# Side-chain edits to a minibinder against a Bacillota response regulator

The binder covered a surface of helices and loops on its target, a response regulator from Bacillota, where nonpolar side chains lay among charged ones. Every binding effect below should be read as a prediction from modeled structures, with nothing measured.

Target sequence: MSGGVILRYPSLHILTVDDQAGVRCLLDAIVREEGHISYLASNGMEAVEMVKIIRPHLIFMDIRMPVMDGTKALEKIKELGYKFDVVIMTAFTENDVIDRAHKNGVIKCIIKPFDVEDIREVLREVAQKKYSQVSAL

Starting binder sequence: MEEEEETEEERRRRERRELLEEFNEFVKKRKKDLEEDVEKKERKFEDSGDPEEAEEAIEKVRRDFFLNFLKFVAYFPERLRRLQ

Backbone model:
Amino acid sequence: MSGGVILRYPSLHILTVDDQAGVRCLLDAIVREEGHISYLASNGMEAVEMVKIIRPHLIFMDIRMPVMDGTKALEKIKELGYKFDVVIMTAFTENDVIDRAHKNGVIKCIIKPFDVEDIREVLREVAQKKYSQVSAL
Amino acid sequence: MEEEEETEEERRRRERRELLEEFNEFVKKRKKDLEEDVEKKERKFEDSGDPEEAEEAIEKVRRDFFLNFLKFVAYFPERLRRLQ
Repeated sequence: MSGGVILRYPSLHILTVDDQAGVRCLLDAIVREEGHISYLASNGMEAVEMVKIIRPHLIFMDIRMPVMDGTKALEKIKELGYKFDVVIMTAFTENDVIDRAHKNGVIKCIIKPFDVEDIREVLREVAQKKYSQVSAL
Repeated sequence: MEEEEETEEERRRRERRELLEEFNEFVKKRKKDLEEDVEKKERKFEDSGDPEEAEEAIEKVRRDFFLNFLKFVAYFPERLRRLQ
């Protein structure tokens, strides 16, 4: 069996920001199943504070939240100057939000309802980017 | 089989996977039903209908899918908390 060497994907620190506990729990489960470290915030203010501490590689950001909306939270997080990827999550009918997010350098927009594979694909893409960097070292 | 008794962490991972499989089957099924329903409404209004009425009917179907998704995941935190 010549395939005894298994390529190792790096464990990433993933922050999910969503005001709905069921959605947070779902993403937490998917992120953990893919072998990453999962963090949760229930609003934009929590998200900003958590980014200062954990400095995540990827943020799943819900745009519509009651305390601080995702666009304002994203602005504050970008002001911190850390390097990270952002994926926004939005309801199906919010096309103007999607357009503004792409102009702000968000790497992807996911429309709710999403399925497990929609999230897995994003996680693999980000992990593969980090794996390529690790292999080059 | 009891000779390979699961640790608590192994049990939580297995049950998490089962939950994700249930969710994936739920969404996959509902997505397919949604696509078929949307196509039926597009065909229905293409020949005889008001384009705006077709848009409203399709929007309702998509909103119902979103609401059903929220209802389905609403109990996930309690289900997983009991397993910890």

The binder's first helix faced target Leu26, Ala29, Ile30 and Glu33 and reached Asp115 and Val116. Its second helix lay against target residues from Gln20 to Leu26 and the loop from Lys112 to Phe114. Each mutant was made from the running best, initially the starting binder, and compared with it.

1. The first mutant changed Leu20 to Asn and Phe69 to Asn. Leu20, on the first helix, had rested against target Ala29, Ile30 and Glu33, and Phe69, on the second, against target Val23, Leu26, Pro113 and Phe114. Our calculations indicated that the pair strongly disfavored complex formation. No reliable bound arrangement emerged. Small polar amides probably covered this nonpolar surface poorly, though neither edit could be blamed alone.

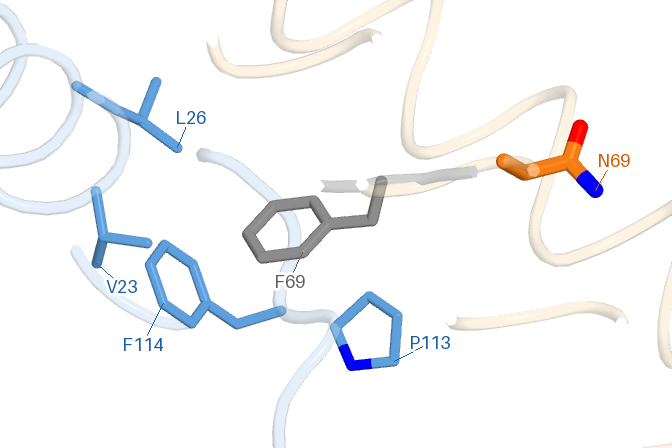
Binder Phe69 to Asn, overlaid on the earlier pose, with the old side chain gray, the new one orange, and target Val23, Leu26, Pro113 and Phe114 blue. Dashes in these pictures mark polar contacts in a single prediction; the text follows the consensus of the predictions, so the two can differ.

2. Arg62 to Glu reversed a charge on the binder's second helix, at a position without persistent target contact. With this edit applied, binding was predicted to stay about flat. The glutamate made no lasting contact either, which probably explained the tolerance. The edit was not kept.

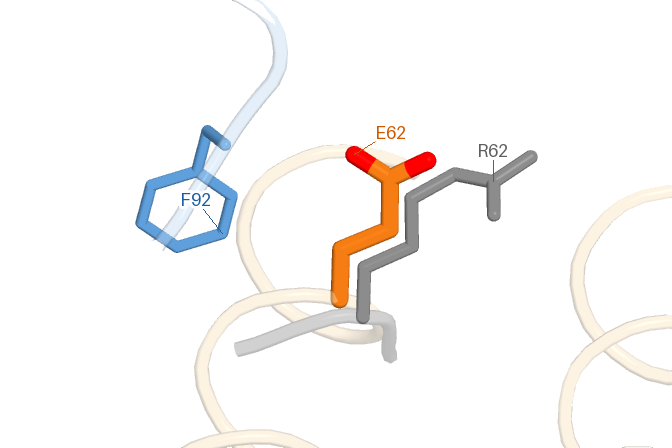
Binder Arg62 to Glu, shown with target Phe92.

3. Phe23 to Ile replaced a first-helix ring that had lain against target Leu26, Asp115 and Val116. When it was put into the binder, predicted affinity fell sharply. The binder could no longer be placed with confidence. Isoleucine is also hydrophobic, but it branches close to the backbone, and that shape may have fitted badly here.

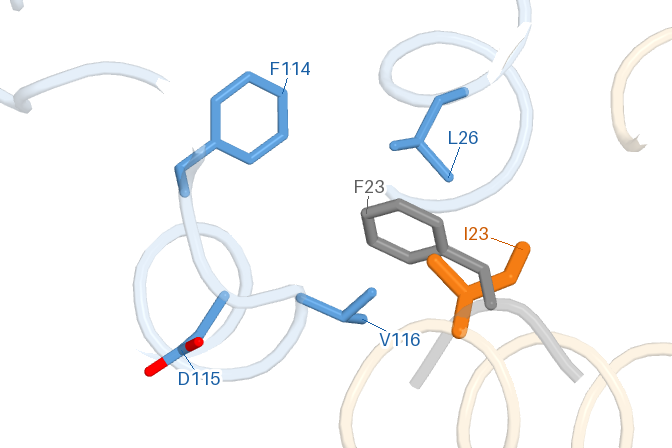
Binder Phe23 to Ile, with target Leu26, Phe114, Asp115 and Val116.

4. Phe23 to Arg was combined with Phe76 to Gln. Phe23 had touched target Leu26, Asp115 and Val116, while Phe76, on the second helix, had covered target Cys25 and Leu26. Calculations indicated that complex formation was heavily disfavored. No dependable pose was found. Placing polar groups around the target's nonpolar Leu26 was a plausible cause, but the two edits were not separated.

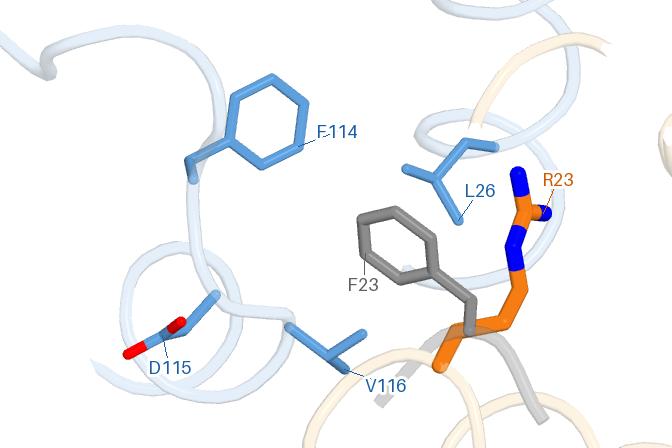
Binder Phe23 to Arg, with target Leu26, Phe114, Asp115 and Val116.

5. Leu20 to Glu and Phe76 to Ile altered the leucine beside target Ala29, Ile30 and Glu33 and the ring over target Cys25 and Leu26. With both applied, binding was predicted to drop steeply. The model gave no trustworthy complex. A carboxylate near target Glu33, the shorter reach of isoleucine, or both could have been responsible.

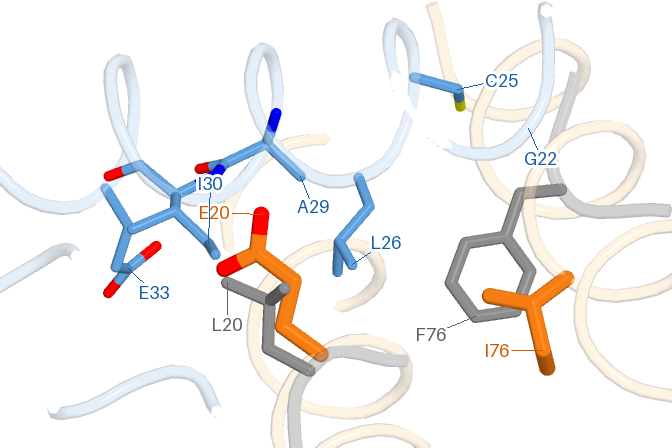
Binder Leu20 to Glu and Phe76 to Ile, overlaid on the earlier pose, with target Cys25, Leu26, Ala29, Ile30 and Glu33.

6. Lys31 to Met removed a first-helix charge that had formed salt bridges with target Asp115 and Asp118. When methionine was introduced, computed affinity fell greatly. The binder's placement became uncertain, leaving no contacts to explain so large an effect. The lost ion pairs may have contributed, but this did not establish a need for positive charge.

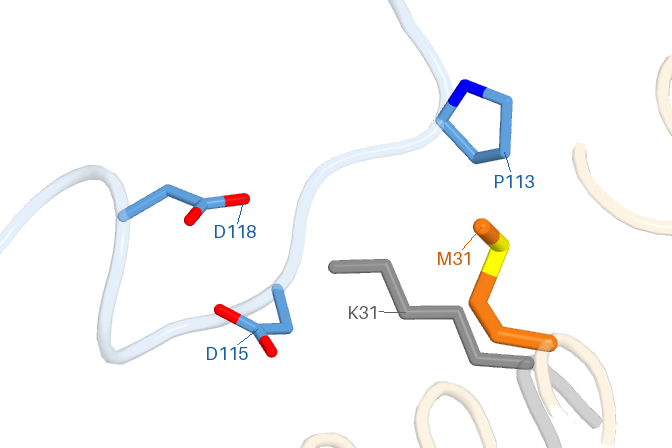
Binder Lys31 to Met, with target Pro113, Asp115 and Asp118.

7. Phe69 to Trp enlarged the ring that had met target Val23, Leu26, Pro113 and Phe114. Our calculations indicated that this favored complex formation, and the mutant became the running best. Trp69 lay against target Val23, Lys112, Pro113 and Phe114 and hydrogen-bonded to the Phe114 backbone, while binder Leu70 lost touch with target Gln20. The indole probably suited this loop because it offers both a broad face and an NH donor, which phenylalanine lacks.

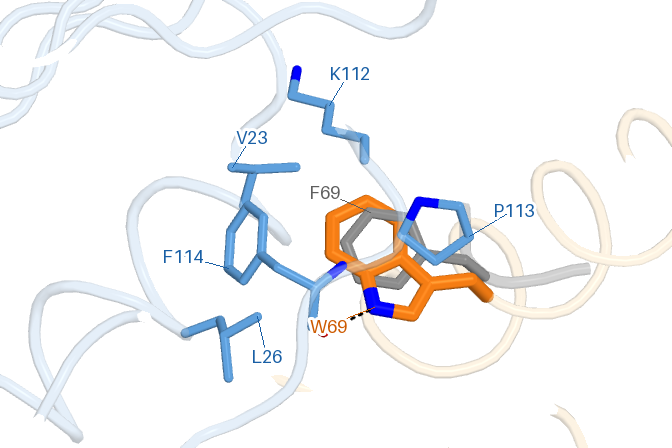
Binder Phe69 to Trp, with target Val23, Leu26, Lys112, Pro113 and Phe114.

8. Leu20 to Ile was paired with Trp69 to Leu. In the running best, Leu20 touched target Ala29, Ile30, Glu33 and Val116, and Trp69 engaged target Val23 and the loop. With these edits, binding was expected to go down markedly. No convincing pose remained. Leucine could supply neither the indole's face nor its hydrogen bond, and the branching of isoleucine may have added a cost.

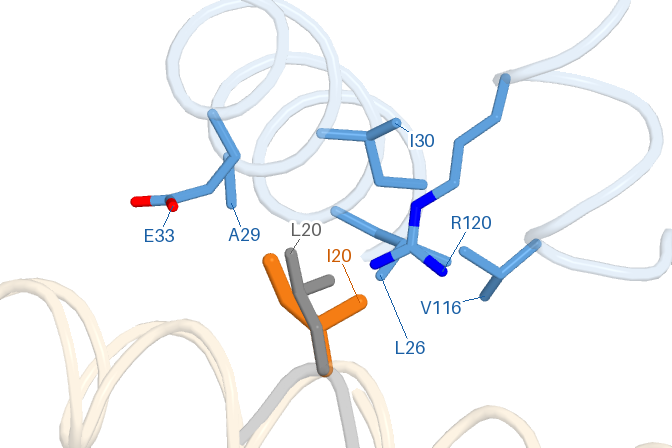
Binder Leu20 to Ile, with target Ala29, Ile30, Glu33 and Val116.

9. Trp69 to Met changed only the residue that had contacted target Val23 and Lys112 through Phe114. When it was put in, modeled affinity fell far below that of the running best. The complex could not be modeled reliably. A flexible hydrophobic chain was apparently no substitute for a rigid aromatic ring here.

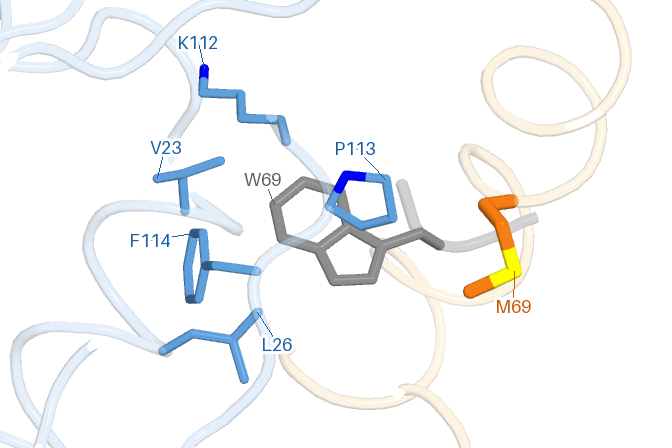
Binder Trp69 to Met, with target Val23, Leu26, Lys112, Pro113 and Phe114.

10. Arg16 to Thr accompanied Phe76 to Gln. Arg16, on the first helix, had touched target Ala29 and Arg32 and formed a salt bridge with Glu33; Phe76 had covered target Cys25 and Leu26. Calculations indicated that the pair disfavored complex formation. Thr16 only grazed target Ala29, Gln76 held no stable contact, and binder Arg17 no longer rested against target Glu33. A new hydrogen bond from binder Gln84 to target Asp28 seemingly failed to offset the combined losses.

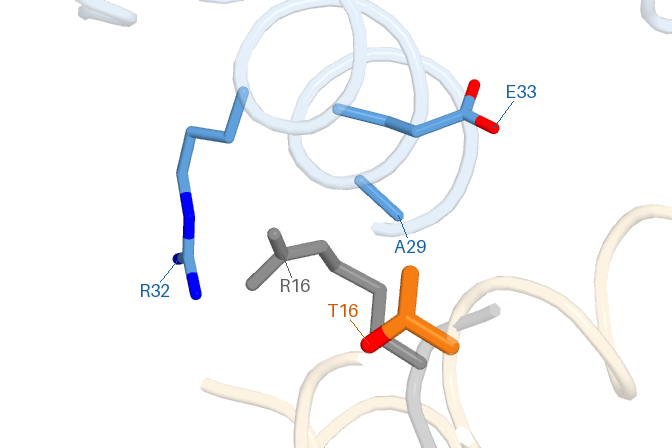
Binder Arg16 to Thr, with target Ala29, Arg32 and Glu33.

11. Arg13 to Glu reversed a first-helix charge that had only brushed target Glu33. With the edit applied, predicted binding stayed roughly level. Glu13 made the same marginal contact, probably too peripheral for its charge to matter, and was not carried forward.

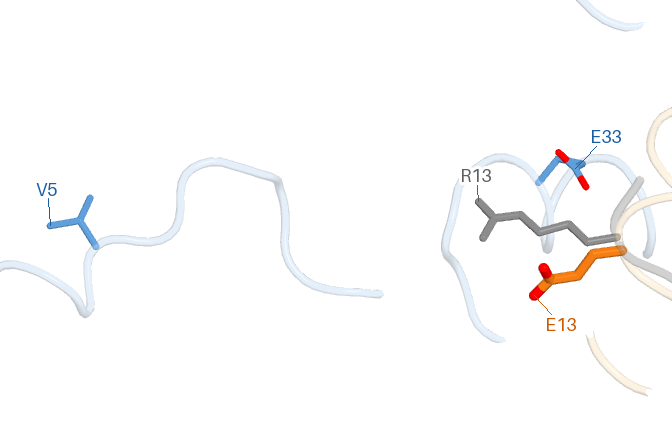
Binder Arg13 to Glu, with target Val5 and Glu33.

12. Phe23 to Tyr added a hydroxyl to the ring against target Leu26, Asp115 and Val116. When it was introduced, computed affinity held, and the running best was unchanged. Tyr23 still met target Leu26 and Val116 and hydrogen-bonded to the Phe114 backbone. However, binder Leu20, Val27 and Phe66 lost contact with target Val116, Asp115 and Pro113, respectively, which may have canceled the gain.

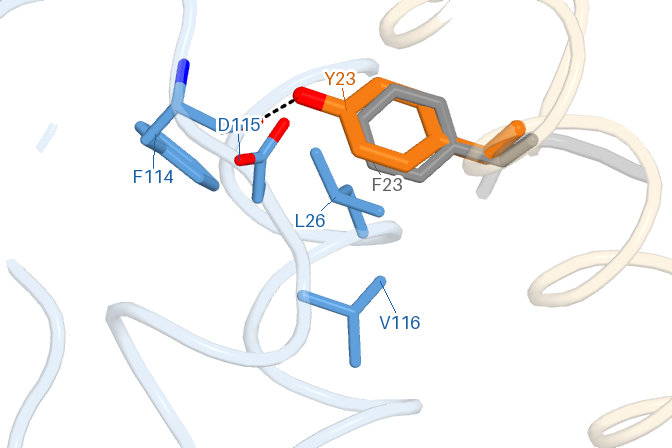
Binder Phe23 to Tyr, with target Leu26, Phe114, Asp115 and Val116.

13. Arg17 to Tyr and Phe23 to Ala replaced a first-helix salt-bridge partner of target Glu33 and the ring on target Leu26, Asp115 and Val116. Our calculations indicated that the pair was about neutral toward complex formation, and it was not kept. Both new residues made only glancing contacts, and the binder's Arg16 salt bridge and Trp69 hydrogen bond disappeared. Other contacts may have compensated: binder Glu21 paired with target Arg120, binder Asn24 hydrogen-bonded to the target's Glu117 backbone, and binder Val27 reached target Pro113.

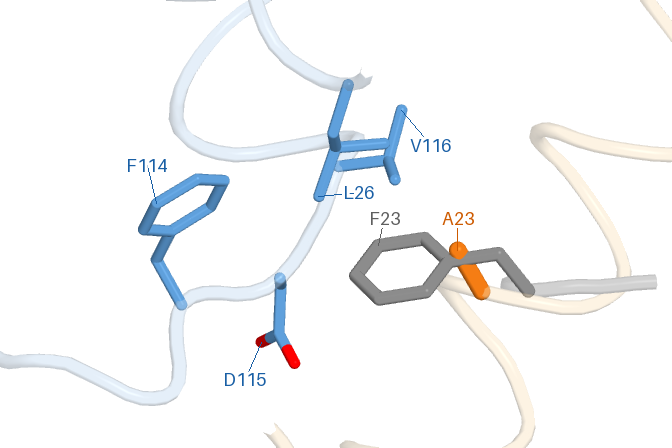
Binder Phe23 to Ala, with target Leu26, Phe114, Asp115 and Val116.

14. Phe76 to Trp enlarged the ring covering target Cys25 and Leu26. With this edit, binding was predicted to go down. Trp76 touched the same residues, so the contacts did not explain the decline. The bulkier ring may have sat less comfortably against the target helix.

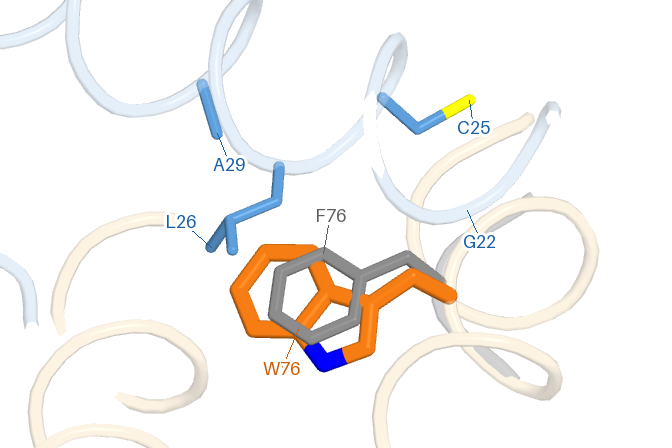
Binder Phe76 to Trp, with target Gly22, Cys25, Leu26 and Ala29.

15. Asn24 to Asp put a negative charge at a first-helix position that had touched target Val116. When it was introduced, predicted affinity was little changed, and the edit was set aside. Asp24 lay near the like-charged target Asp115, but exposure to solvent may have softened the repulsion.

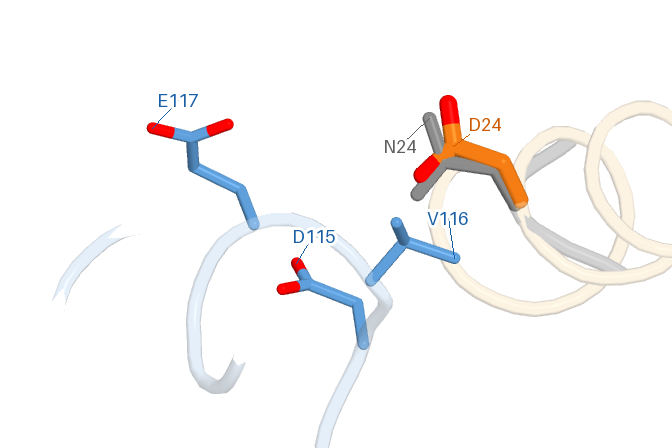
Binder Asn24 to Asp, with target Asp115, Val116 and Glu117.

16. Lys31 to Tyr replaced the lysine that, in the running best, formed a salt bridge with target Asp115. Calculations indicated that the edit disfavored complex formation. Tyr31 found no lasting partner, suggesting that an interaction had been given up with nothing gained in return.

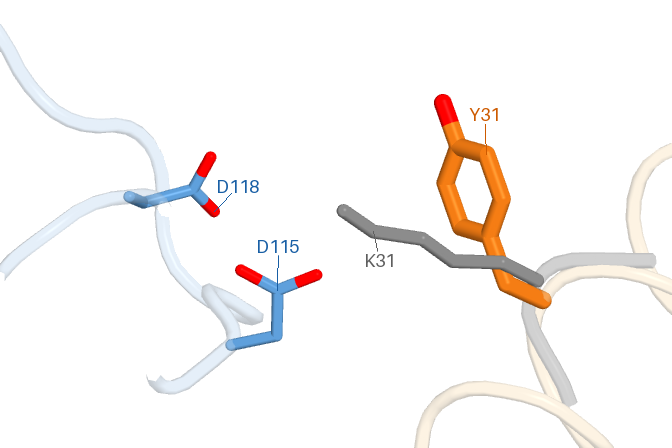
Binder Lys31 to Tyr, with target Asp115 and Asp118.

17. Lys31 to Glu was combined with Phe65 to Trp. The lysine had paired with target Asp115, and Phe65, on the second helix, had rested on target Pro113. With both applied, binding was expected to stay about flat, and neither was retained. Glu31 sat near the negative charge of target Asp115, while Trp65 remained on Pro113. The larger ring may have offset a charge penalty, or the salt bridge may have mattered less than the other edits at position 31 implied.

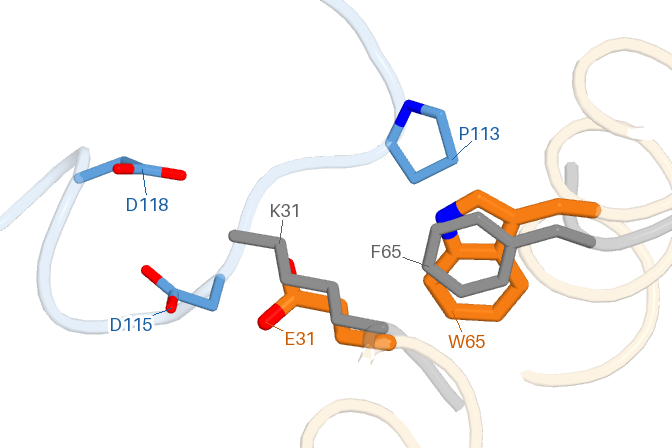
Binder Lys31 to Glu and Phe65 to Trp, with target Pro113, Asp115 and Asp118.

18. Val27 to Ser altered a first-helix residue that had leaned against target Asp115. When serine was put in, modeled affinity fell. Ser27 made no persistent contact, probably because it was too small to fill the space that valine had occupied beside the loop.

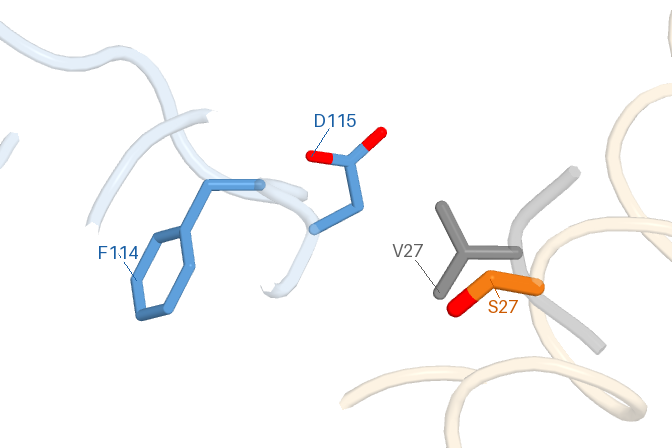
Binder Val27 to Ser, with target Phe114 and Asp115.

19. Arg17 to Glu was paired with Leu20 to Phe. Arg17 had formed a salt bridge with target Glu33, and Leu20 had touched target Ala29, Ile30, Glu33 and Val116. Our calculations indicated that the pair favored complex formation, and the mutant became the running best. Glu17, although near target Glu33, formed a salt bridge with target Arg120, and Phe20 spanned target Leu26, Ala29, Ile30 and Val116. Binder Asn24 and Phe76 gained contacts with target Asp115 and Gly22, respectively, while binder Arg16 lost those with target Ala29 and Glu33, and Trp69 left target Val23. Fuller nonpolar coverage, the new ion pair, or both may have produced the gain.

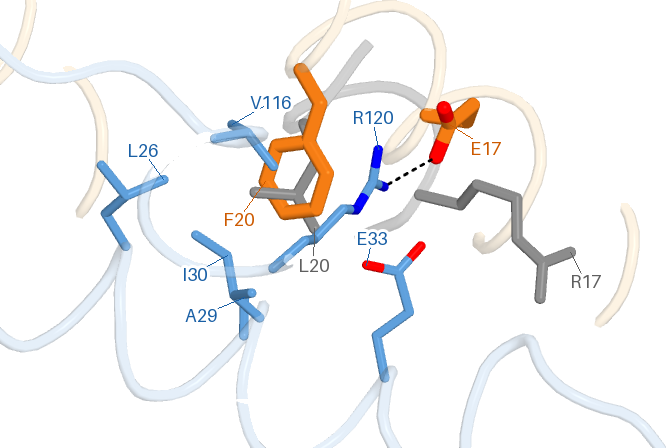
Binder Leu20 to Phe and Arg17 to Glu, with target Leu26, Ala29, Ile30, Glu33, Val116 and Arg120.

The best design overall was mutant 19, which carried Arg17 to Glu, Leu20 to Phe and Phe69 to Trp. It was predicted to bind better than the starting binder, and its interface was modeled with confidence.

Final binder sequence: MEEEEETEEERRRREREELFEEFNEFVKKRKKDLEEDVEKKERKFEDSGDPEEAEEAIEKVRRDFFLNWLKFVAYFPERLRRLQ

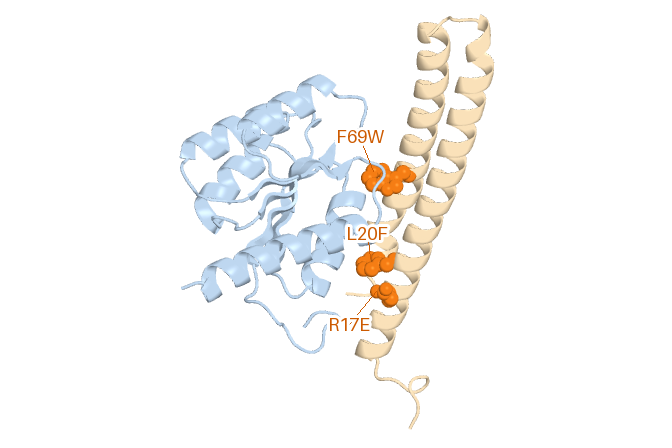
The final complex, with the target pale blue, the binder pale orange, and side chains that differ from the start as orange spheres.

The predictions favored aromatic side chains over the target's nonpolar surface. The clearest case was tryptophan at binder position 69, lying against the target loop and bonding to the Phe114 backbone. Position 76 fared best with phenylalanine. Position 23 accepted phenylalanine or tyrosine, although alanine was tolerated alongside Tyr17. Binder Phe20 and Glu17 were favored as a pair, the ring reaching target Leu26 and Val116 and the acid meeting target Arg120. Beside target Asp115, the predictions supported keeping binder Val27 and Lys31, though Glu31 was tolerated together with Trp65.

The predictions argued against methionine at binder position 69, isoleucine at 23, tryptophan at 76, serine at 27, and methionine or tyrosine at 31. They also disfavored every combination that put a polar, nonaromatic residue at 20, 23, 69 or 76. Added negative charge at 13, 24 or 62 made little predicted difference, so the modeled preference was chiefly for well-fitted rings at the center of the interface.